The binder, an antibody Fv, covers a mostly helical face of a muconolactone Delta-isomerase family protein from Actinomycetes, where nonpolar patches lie among charged side chains and adjoining loops. The structures and all effects on binding come from computational prediction, not from measurement.

Target: MRIQIDTGDLQAAAVDALRAEEAVRARALAESGVLRRLWRIPGQWANWGLWMAYDEAELQAVLDSLPLRPYMHIDINALDSHPNDPETPGQKAKNMRGSVA

Starting design: VH: QVQLVQSGAEVKKPGSSVKVSCKASGYNFRFHIYNWVRQAPGQGLEWMGEIFPFIDFVYYNEKFKAKATITADKSTSTAYMELSSLRSEDTAVYYCARGFSSHNPEHGYWGQGTTVTVSS VL: DIQMTQSPSSLSASVGDRVTITCRASQDISNFLNWYQQKPGKAPKLLIYYASKLASGVPSRFSGSGSGTDFTFTISSLQPEDIATYFCQQLLIPSFTFGGGTKVEIK

Folding the sequences together gives this model.
Amino acid sequence: MRIQIDTGDLQAAAVDALRAEEAVRARALAESGVLRRLWRIPGQWANWGLWMAYDEAELQAVLDSLPLRPYMHIDINALDSHPNDPETPGQKAKNMRGSVA
Amino acid sequence: QVQLVQSGAEVKKPGSSVKVSCKASGYNFRFHIYNWVRQAPGQGLEWMGEIFPFIDFVYYNEKFKAKATITADKSTSTAYMELSSLRSEDTAVYYCARGFSSHNPEHGYWGQGTTVTVSS
Amino acid sequence: DIQMTQSPSSLSASVGDRVTITCRASQDISNFLNWYQQKPGKAPKLLIYYASKLASGVPSRFSGSGSGTDFTFTISSLQPEDIATYFCQQLLIPSFTFGGGTKVEIK
Repeated sequence: MRIQIDTGDLQAAAVDALRAEEAVRARALAESGVLRRLWRIPGQWANWGLWMAYDEAELQAVLDSLPLRPYMHIDINALDSHPNDPETPGQKAKNMRGSVA
Repeated sequence: QVQLVQSGAEVKKPGSSVKVSCKASGYNFRFHIYNWVRQAPGQGLEWMGEIFPFIDFVYYNEKFKAKATITADKSTSTAYMELSSLRSEDTAVYYCARGFSSHNPEHGYWGQGTTVTVSS
Repeated sequence: DIQMTQSPSSLSASVGDRVTITCRASQDISNFLNWYQQKPGKAPKLLIYYASKLASGVPSRFSGSGSGTDFTFTISSLQPEDIATYFCQQLLIPSFTFGGGTKVEIK
């Protein structure tokens, strides 16, 4: 998912308040396992994120809960597991050699 | 049809506690934010806090953080608010409402209100 | 917290009159403002969202305008069933503050 934020003419104090509330919500989303990864896009107020949801309705419910939602331009790309993903649990297990302390 | 049905009126003594319930029906309970709002007699409305059951997220108005505990039970589609150490100034109608977060017309769903009266 | 100053606190008007209520936010809230109607003993009912959009099933005599810090709610032709208290609410950030309310009565 790619999110770009544009607060328009909103005053700096209101922007700061929204960002503080957004950080609280993002931490809760990370703890819940819904927000897996988040990367800043250099040079703009935007990010790429890896989000986990059962379906689009769940994802939409979470997005609608975000303090900065009104200022977000969102591009969603559905992803499936890939057998060559280095982070695939079975792949990690297959590639493990015995670990020694 | 979306409905929020709250528990009945309560009369309590100072120092006790009360737990108000808000049962949701007609939709998927865990995917919405539920808010608690109080209205003291002859007074305006005050937002007390919110819960997002899907991620077990609770956020309180700082004024009520020591007074209220907001929880939800996903298996019964019910949100709760417990008020502790009741005082006479806690006498009010307490509403639950859905969708108070910032940008969604769904925030038009309110429970019928629960009157809590604190008297000796 | 964002304070909401609503005026007047009460008004009295005749059936058919144009009624205007204002809210002012202590800081820019863009268009994140709702208007509610509350009749005695009832929960608030949403009338206007995003400052100017009419909620489903709400009569067209109700309207809202404004952005930023100054907002106006209008009843174009007051009806007997419009006797109620009206509240604004900012929805930008917690504590999602309500205005103090305006009690509307018929002369």

Numbering is sequential along each chain. Binder residues are marked VH or VL, and unmarked residues belong to the target.

## Trial 1: VH Ser101Gly

VH Ser101, in CDR-H3, only grazes Asp64. With the starting design as the baseline, the replacement leaves predicted affinity about level and is not kept. Glycine makes no steady contact, and VH Ile33 loses its packing on Ser65. The serine side chain probably contributes little.

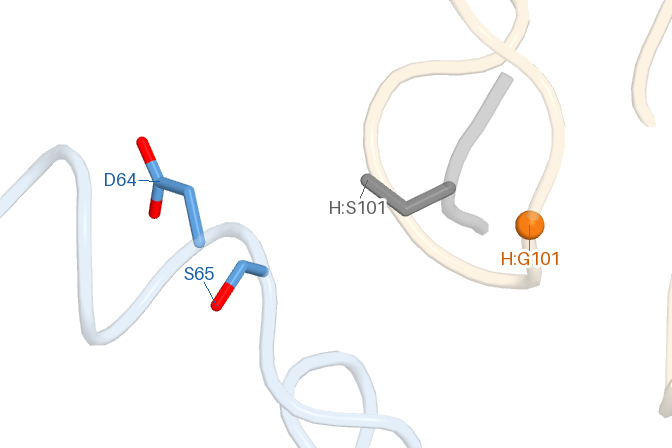
VH Ser101Gly near Asp64 and Ser65, with the old side chain gray, the new one orange and target residues blue. Throughout, dashed lines are the polar contacts of just the one model drawn; some don't hold up in repeat predictions, and the text doesn't count them.

## Trial 2: VL Leu92Lys

VL Leu92, in CDR-L3, rests against Leu18. By the model's reckoning, the variant is a far weaker binder than the best design so far, and it is dropped. No reliable pose emerges. A charged amine is plausibly a poor substitute in a contact between leucines.

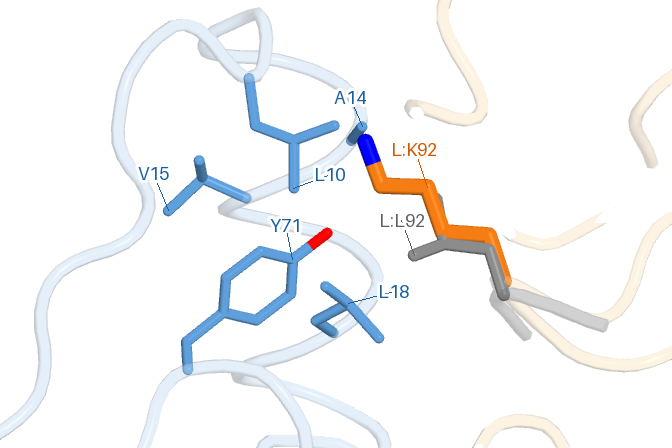
VL Leu92Lys, laid onto the earlier design's pose, near Leu10, Ala14, Leu18 and Tyr71.

## Trial 3: VH Phe54Arg/Ile55Tyr/Phe57Tyr and VL Leu92Trp

In CDR-H2, VH Phe54 lies against Glu58 and Val62, VH Ile55 against Ala28, Leu29 and Ser32, and VH Phe57 against Val24, Arg25 and Ala28. VL Leu92 meets Leu18. Predicted affinity goes down sharply, and the set is discarded. The model cannot place this variant with confidence. Added bulk and polarity may disrupt these largely nonpolar contacts, but no single replacement can be blamed.

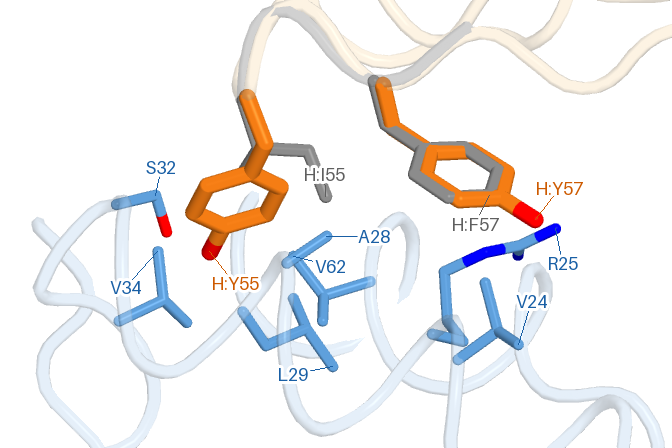
VH Ile55Tyr/Phe57Tyr, laid onto the earlier design's pose, near Val24, Arg25, Ala28, Leu29 and Ser32.

## Trial 4: VH Ser102Arg

VH Ser102 brushes Leu66, Pro67 and Pro70. Against the best design so far, the replacement raises predicted affinity and is carried forward. Arginine packs against Leu18, Pro67 and Pro70 and forms a salt bridge with Glu21. It probably suits this site because its long stem covers nonpolar surface while its charged tip reaches an acid.

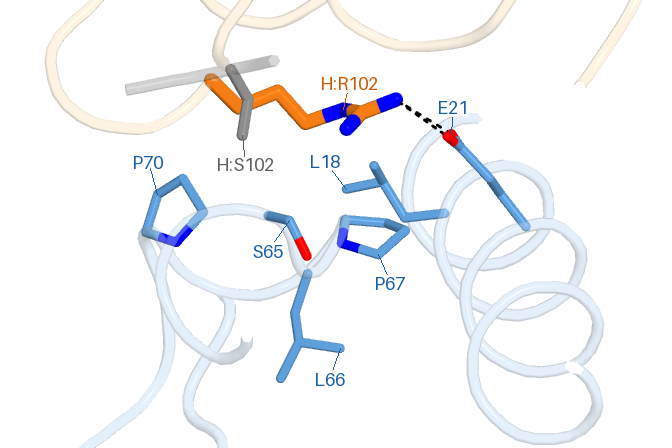
VH Ser102Arg among Leu18, Glu21, Pro67 and Pro70.

## Trial 5: VH Arg30Tyr/Phe52Tyr and VL Ser30Ala/Phe32Leu

VH Arg30 forms a salt bridge with Glu58, and VH Phe52 sits on Val62 and Ser65. VL Ser30 skims Leu10 and Tyr71, while VL Phe32 lies against Pro70 and Tyr71. The model rates the variant a much weaker binder than the best design so far, and it is set aside.

VH Tyr30 trades the salt bridge for a hydrogen bond and packing. VH Tyr52 hydrogen-bonds to Arg25 but leaves Val62. VL Ala30 hardly reaches Leu10, and VL Leu32 has no steady contact. VH Phe54 also loses Glu58, and VH Phe57 loses Val24 and Arg25. The new hydrogen bonds apparently cannot offset these combined losses.

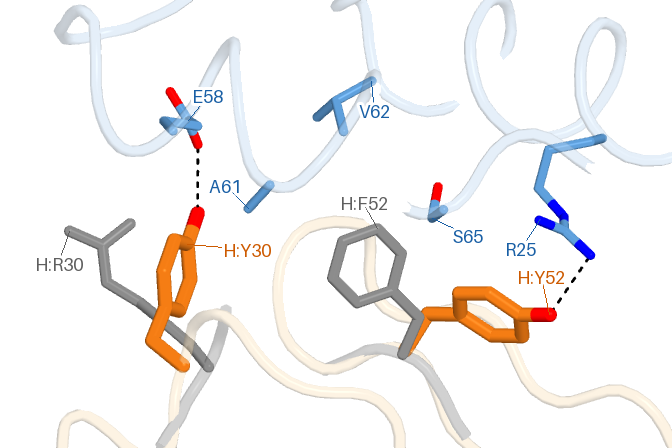
VH Arg30Tyr/Phe52Tyr near Arg25, Glu58, Val62 and Ser65.

## Trial 6: VL Pro94Leu

VL Pro94, in CDR-L3, lies against Glu21. Predicted affinity goes up, and the replacement is kept. Leucine holds the same contact, VL Ile93 gains Ala14, and VH Glu50 no longer sits close to the like-charged Glu21. Removing proline's backbone constraint may let the interface settle with less repulsion.

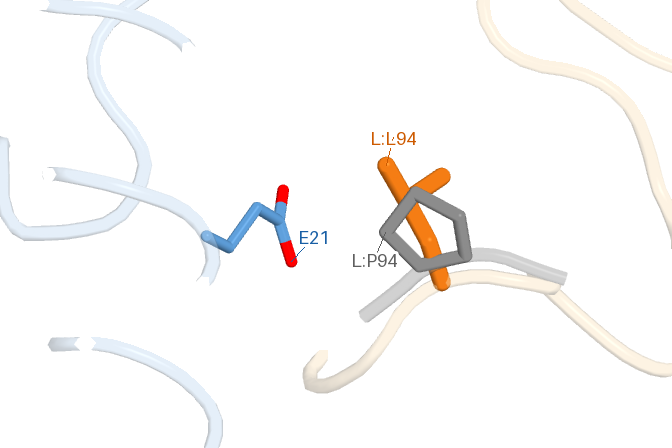
VL Pro94Leu beside Glu21.

## Trial 7: VH Arg30Ser/Arg102Leu and VL Phe32Trp/Leu92Phe

VH Arg30 pairs with Glu58, and VH Arg102 pairs with Glu21 while covering Leu18, Pro67 and Pro70. VL Phe32 touches Pro70 and Tyr71, and VL Leu92 touches Leu18. Relative to the best design so far, the set greatly lowers predicted affinity and is dropped. The pose is uncertain. Removing the arginines' salt bridges and enlarging the VL side chains could both contribute.

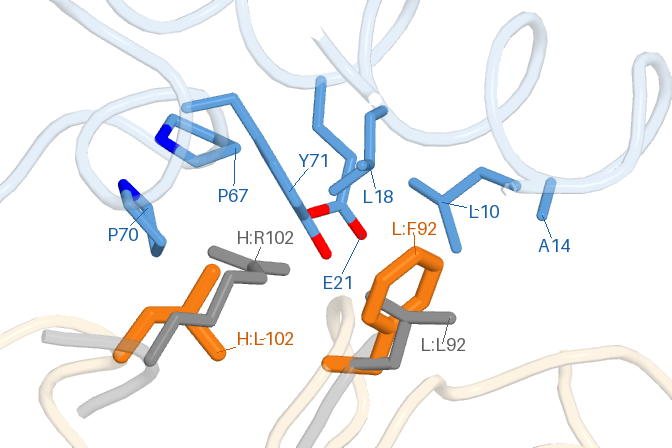
VH Arg102Leu and VL Leu92Phe near Leu18, Glu21, Pro67, Pro70 and Tyr71.

## Trial 8: VH Phe54Tyr/Ile55Glu/Phe57Val/Arg102Asn

VH Phe54 now contacts Val34, Glu58 and Val62, VH Ile55 contacts Leu29 and Ser32, and VH Phe57 covers Val24, Arg25 and Ala28. VH Arg102 retains its packing and its bridge to Glu21. By the model's reckoning, the variant binds far more weakly than the best design so far, so it is discarded. It has no dependable pose. Possible causes include a charge beside Leu29, a smaller side chain at VH 57 and the missing salt bridge.

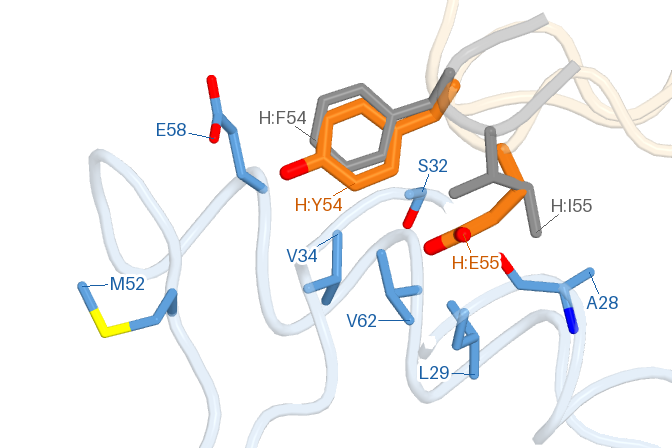
VH Phe54Tyr/Ile55Glu, laid onto the earlier design's pose, near Leu29, Ser32, Val34, Glu58 and Val62.

## Trial 9: VL Ile93Leu

VL Ile93 sits on Ala14 and Ala17. Predicted affinity stays about the same, and isoleucine is retained. Leucine keeps Ala17 and exchanges Ala14 for Leu18, while VL Leu94 gains a backbone hydrogen bond to Glu21. This nonpolar patch seems to accept either shape.

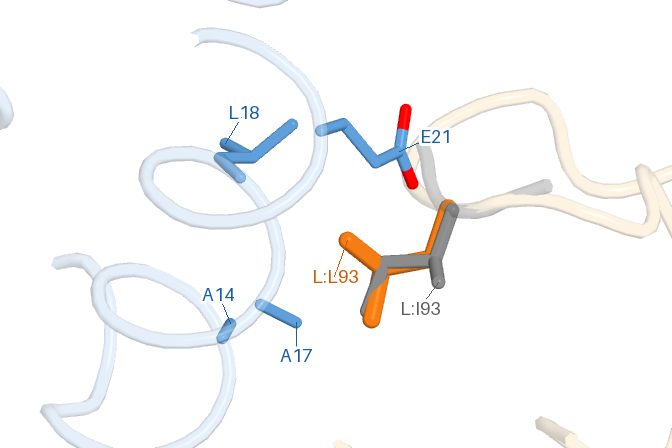
VL Ile93Leu near Ala14, Ala17, Leu18 and Glu21.

## Trial 10: VH Phe31Leu/Ile33Glu/Phe54Leu/His103Arg

In CDR-H1, VH Phe31 touches Glu58 and Ala61, and VH Ile33 touches Ser65. VH Phe54 meets Val34, Glu58 and Val62, and VH His103 meets Asp64 and Arg69. Compared with the best design so far, the set raises predicted affinity, and all of it is carried forward.

VH Glu33 forms a salt bridge with Arg25, and VH Arg103 forms one with Asp64, although it lies near the like-charged Arg69. VH Leu31 adds Ala57, whereas VH Leu54 keeps only Glu58. VH Phe52 gains Ala61, VL Asp28 hydrogen-bonds to the Gln11 backbone, and the VL Leu94 backbone bonds to Glu21. Better charge pairing is a plausible explanation, but no replacement is tested alone.

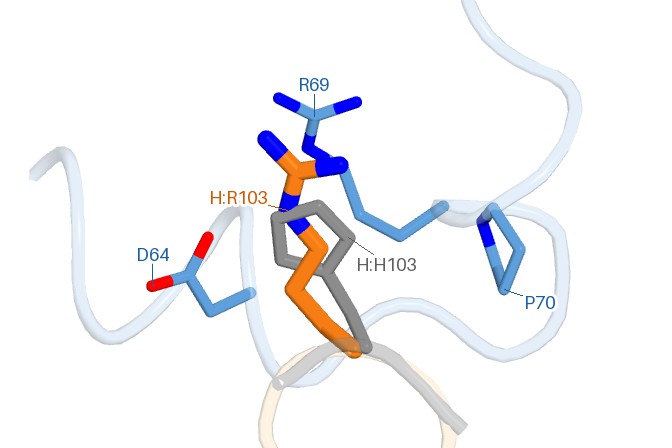
VH His103Arg near Asp64, Arg69 and Pro70.

## Trial 11: VL Ser30Trp

VL Ser30, in CDR-L1, makes only glancing contact with Leu10 and Tyr71. The variant is modelled as a far weaker binder than the best design so far and is not kept. Tryptophan packs against Thr7, Leu10 and Tyr71, but VL Asp28 loses its hydrogen bond to Gln11. The large ring may displace the loop, although the contacts do not fully explain so large a drop.

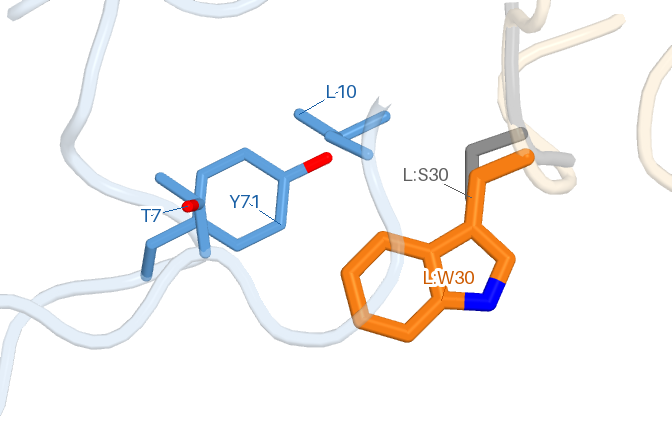
VL Ser30Trp near Thr7, Leu10 and Tyr71.

## Trial 12: VL Leu92Lys

The replacement from trial 2 is made in the current design, where VL Leu92 still rests on Leu18. Predicted affinity falls steeply, and leucine stays. Lysine contacts Leu10 instead, VL Phe32 loses Tyr71, and the bond from VL Asp28 to Gln11 disappears. Leucine's fit against Leu18 probably helps seat the neighboring CDR-L1 too.

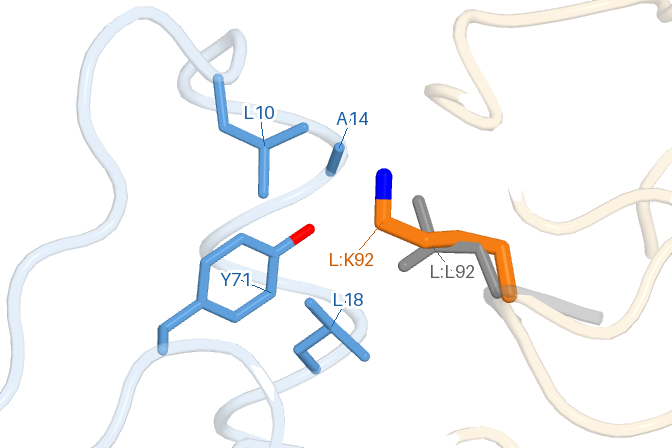
VL Leu92Lys near Leu10, Ala14, Leu18 and Tyr71.

## Trial 13: VH Arg102Asp

VH Arg102 spans Leu18, Pro67 and Pro70 and pairs with Glu21. With the best design so far as the baseline, the replacement lowers predicted affinity and is dropped. Aspartate touches only Asp64, and VH Arg103 shifts its packing from Asp64 and Arg69 to Pro70. A short acid presumably supplies neither the reach nor the charge that suits this site.

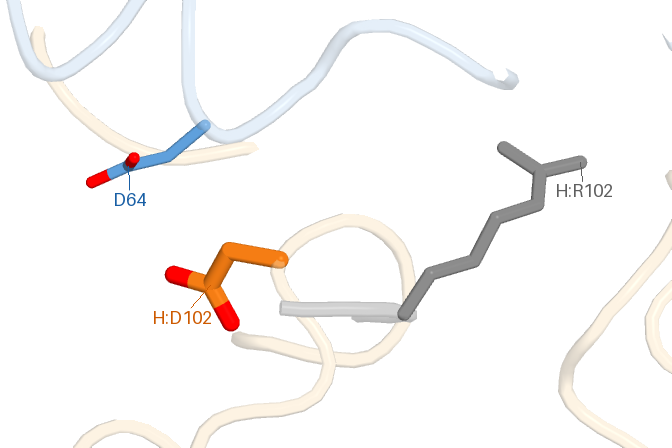
VH Arg102Asp near Asp64, with the old binder laid onto the new pose.

## Trial 14: VH Phe52Leu/Leu54Pro and VL Ser30Asn/Leu92Lys

VH Phe52 covers Ala61, Val62 and Ser65, and VH Leu54 touches Glu58. VL Ser30 grazes Leu10 and Tyr71, and VL Leu92 meets Leu18. By the model's reckoning, the variant is much weaker than the best design so far, and it is discarded. No convincing pose is found. VL Leu92Lys causes a large predicted loss by itself, so little can be learned about the other replacements.

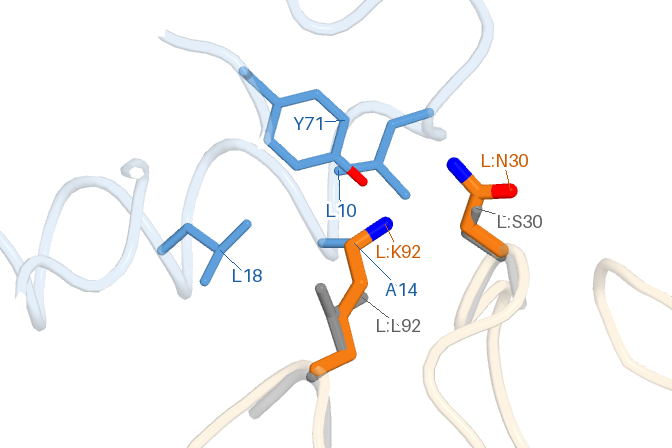
VL Ser30Asn/Leu92Lys, laid onto the earlier design's pose, near Leu10, Ala14, Leu18 and Tyr71.

## Trial 15: VH Phe52Trp

VH Phe52 lies against Ala61, Val62 and Ser65. Predicted affinity goes down, and phenylalanine stays. Tryptophan gains Arg25 and Leu29 but loses Ala61, and VH Ile55 picks up Ala28. VH Glu50 again approaches Glu21, and the hydrogen bonds from VL Asp28 and VL Leu94 are lost. The larger ring probably shifts the binder at the expense of contacts elsewhere.

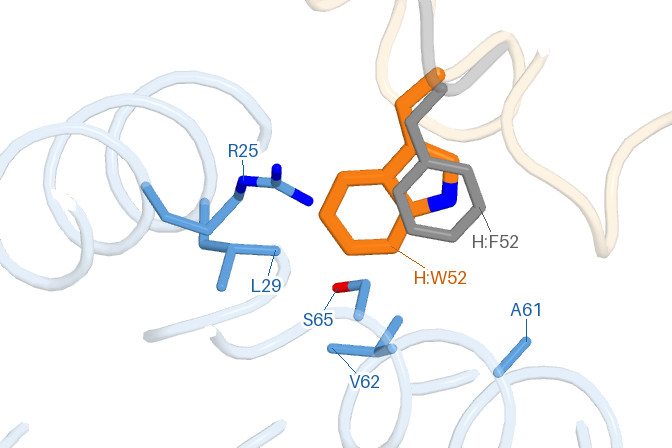
VH Phe52Trp among Arg25, Leu29, Ala61, Val62 and Ser65.

## What the predictions favor

The best design overall comes from trial 10. It carries VH Phe31Leu/Ile33Glu/Phe54Leu/Ser102Arg/His103Arg and VL Pro94Leu, has a confidently modelled interface, and is predicted to bind far better than the start.

Final design: VH: QVQLVQSGAEVKKPGSSVKVSCKASGYNFRLHEYNWVRQAPGQGLEWMGEIFPLIDFVYYNEKFKAKATITADKSTSTAYMELSSLRSEDTAVYYCARGFSRRNPEHGYWGQGTTVTVSS VL: DIQMTQSPSSLSASVGDRVTITCRASQDISNFLNWYQQKPGKAPKLLIYYASKLASGVPSRFSGSGSGTDFTFTISSLQPEDIATYFCQQLLILSFTFGGGTKVEIK

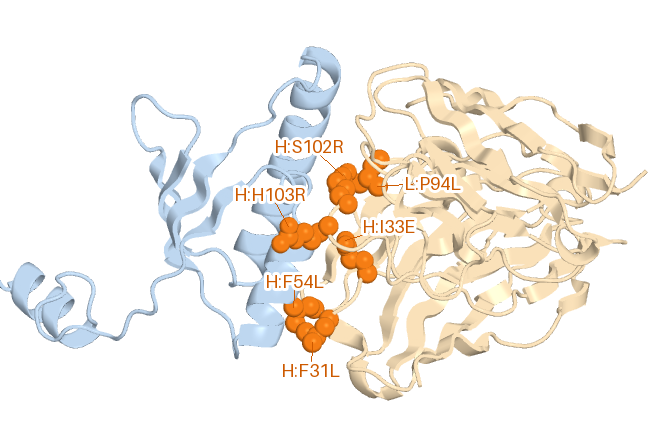
The final complex, with the target pale blue, the binder pale orange and side chains that differ from the start as orange spheres.

The predictions favor opposite charges facing the target's charged side chains. The clearest case is arginine at VH 102, which pairs with Glu21 and covers nearby nonpolar surface. Arginines at VH 30 and 103 meet Glu58 and Asp64, and glutamates at VH 33 and 50 meet Arg25, though their individual contributions are untested.

Around these pairs, the favored side chains are nonpolar: leucine at VL 92 against Leu18, leucine over proline at VL 94, and phenylalanine over tryptophan at VH 52. VL 93 accepts isoleucine or leucine. VH Leu31, VH Leu54, VH Ile55, VH Phe57 and VL Phe32 complete the packing, but these positions are varied only in groups.

The predictions argue against lysine at VL 92, aspartate at VH 102 and tryptophan at VL 30 or VH 52. Both tryptophans add local contacts while hydrogen bonding elsewhere is lost, so extra bulk is best judged by its effect on the whole interface.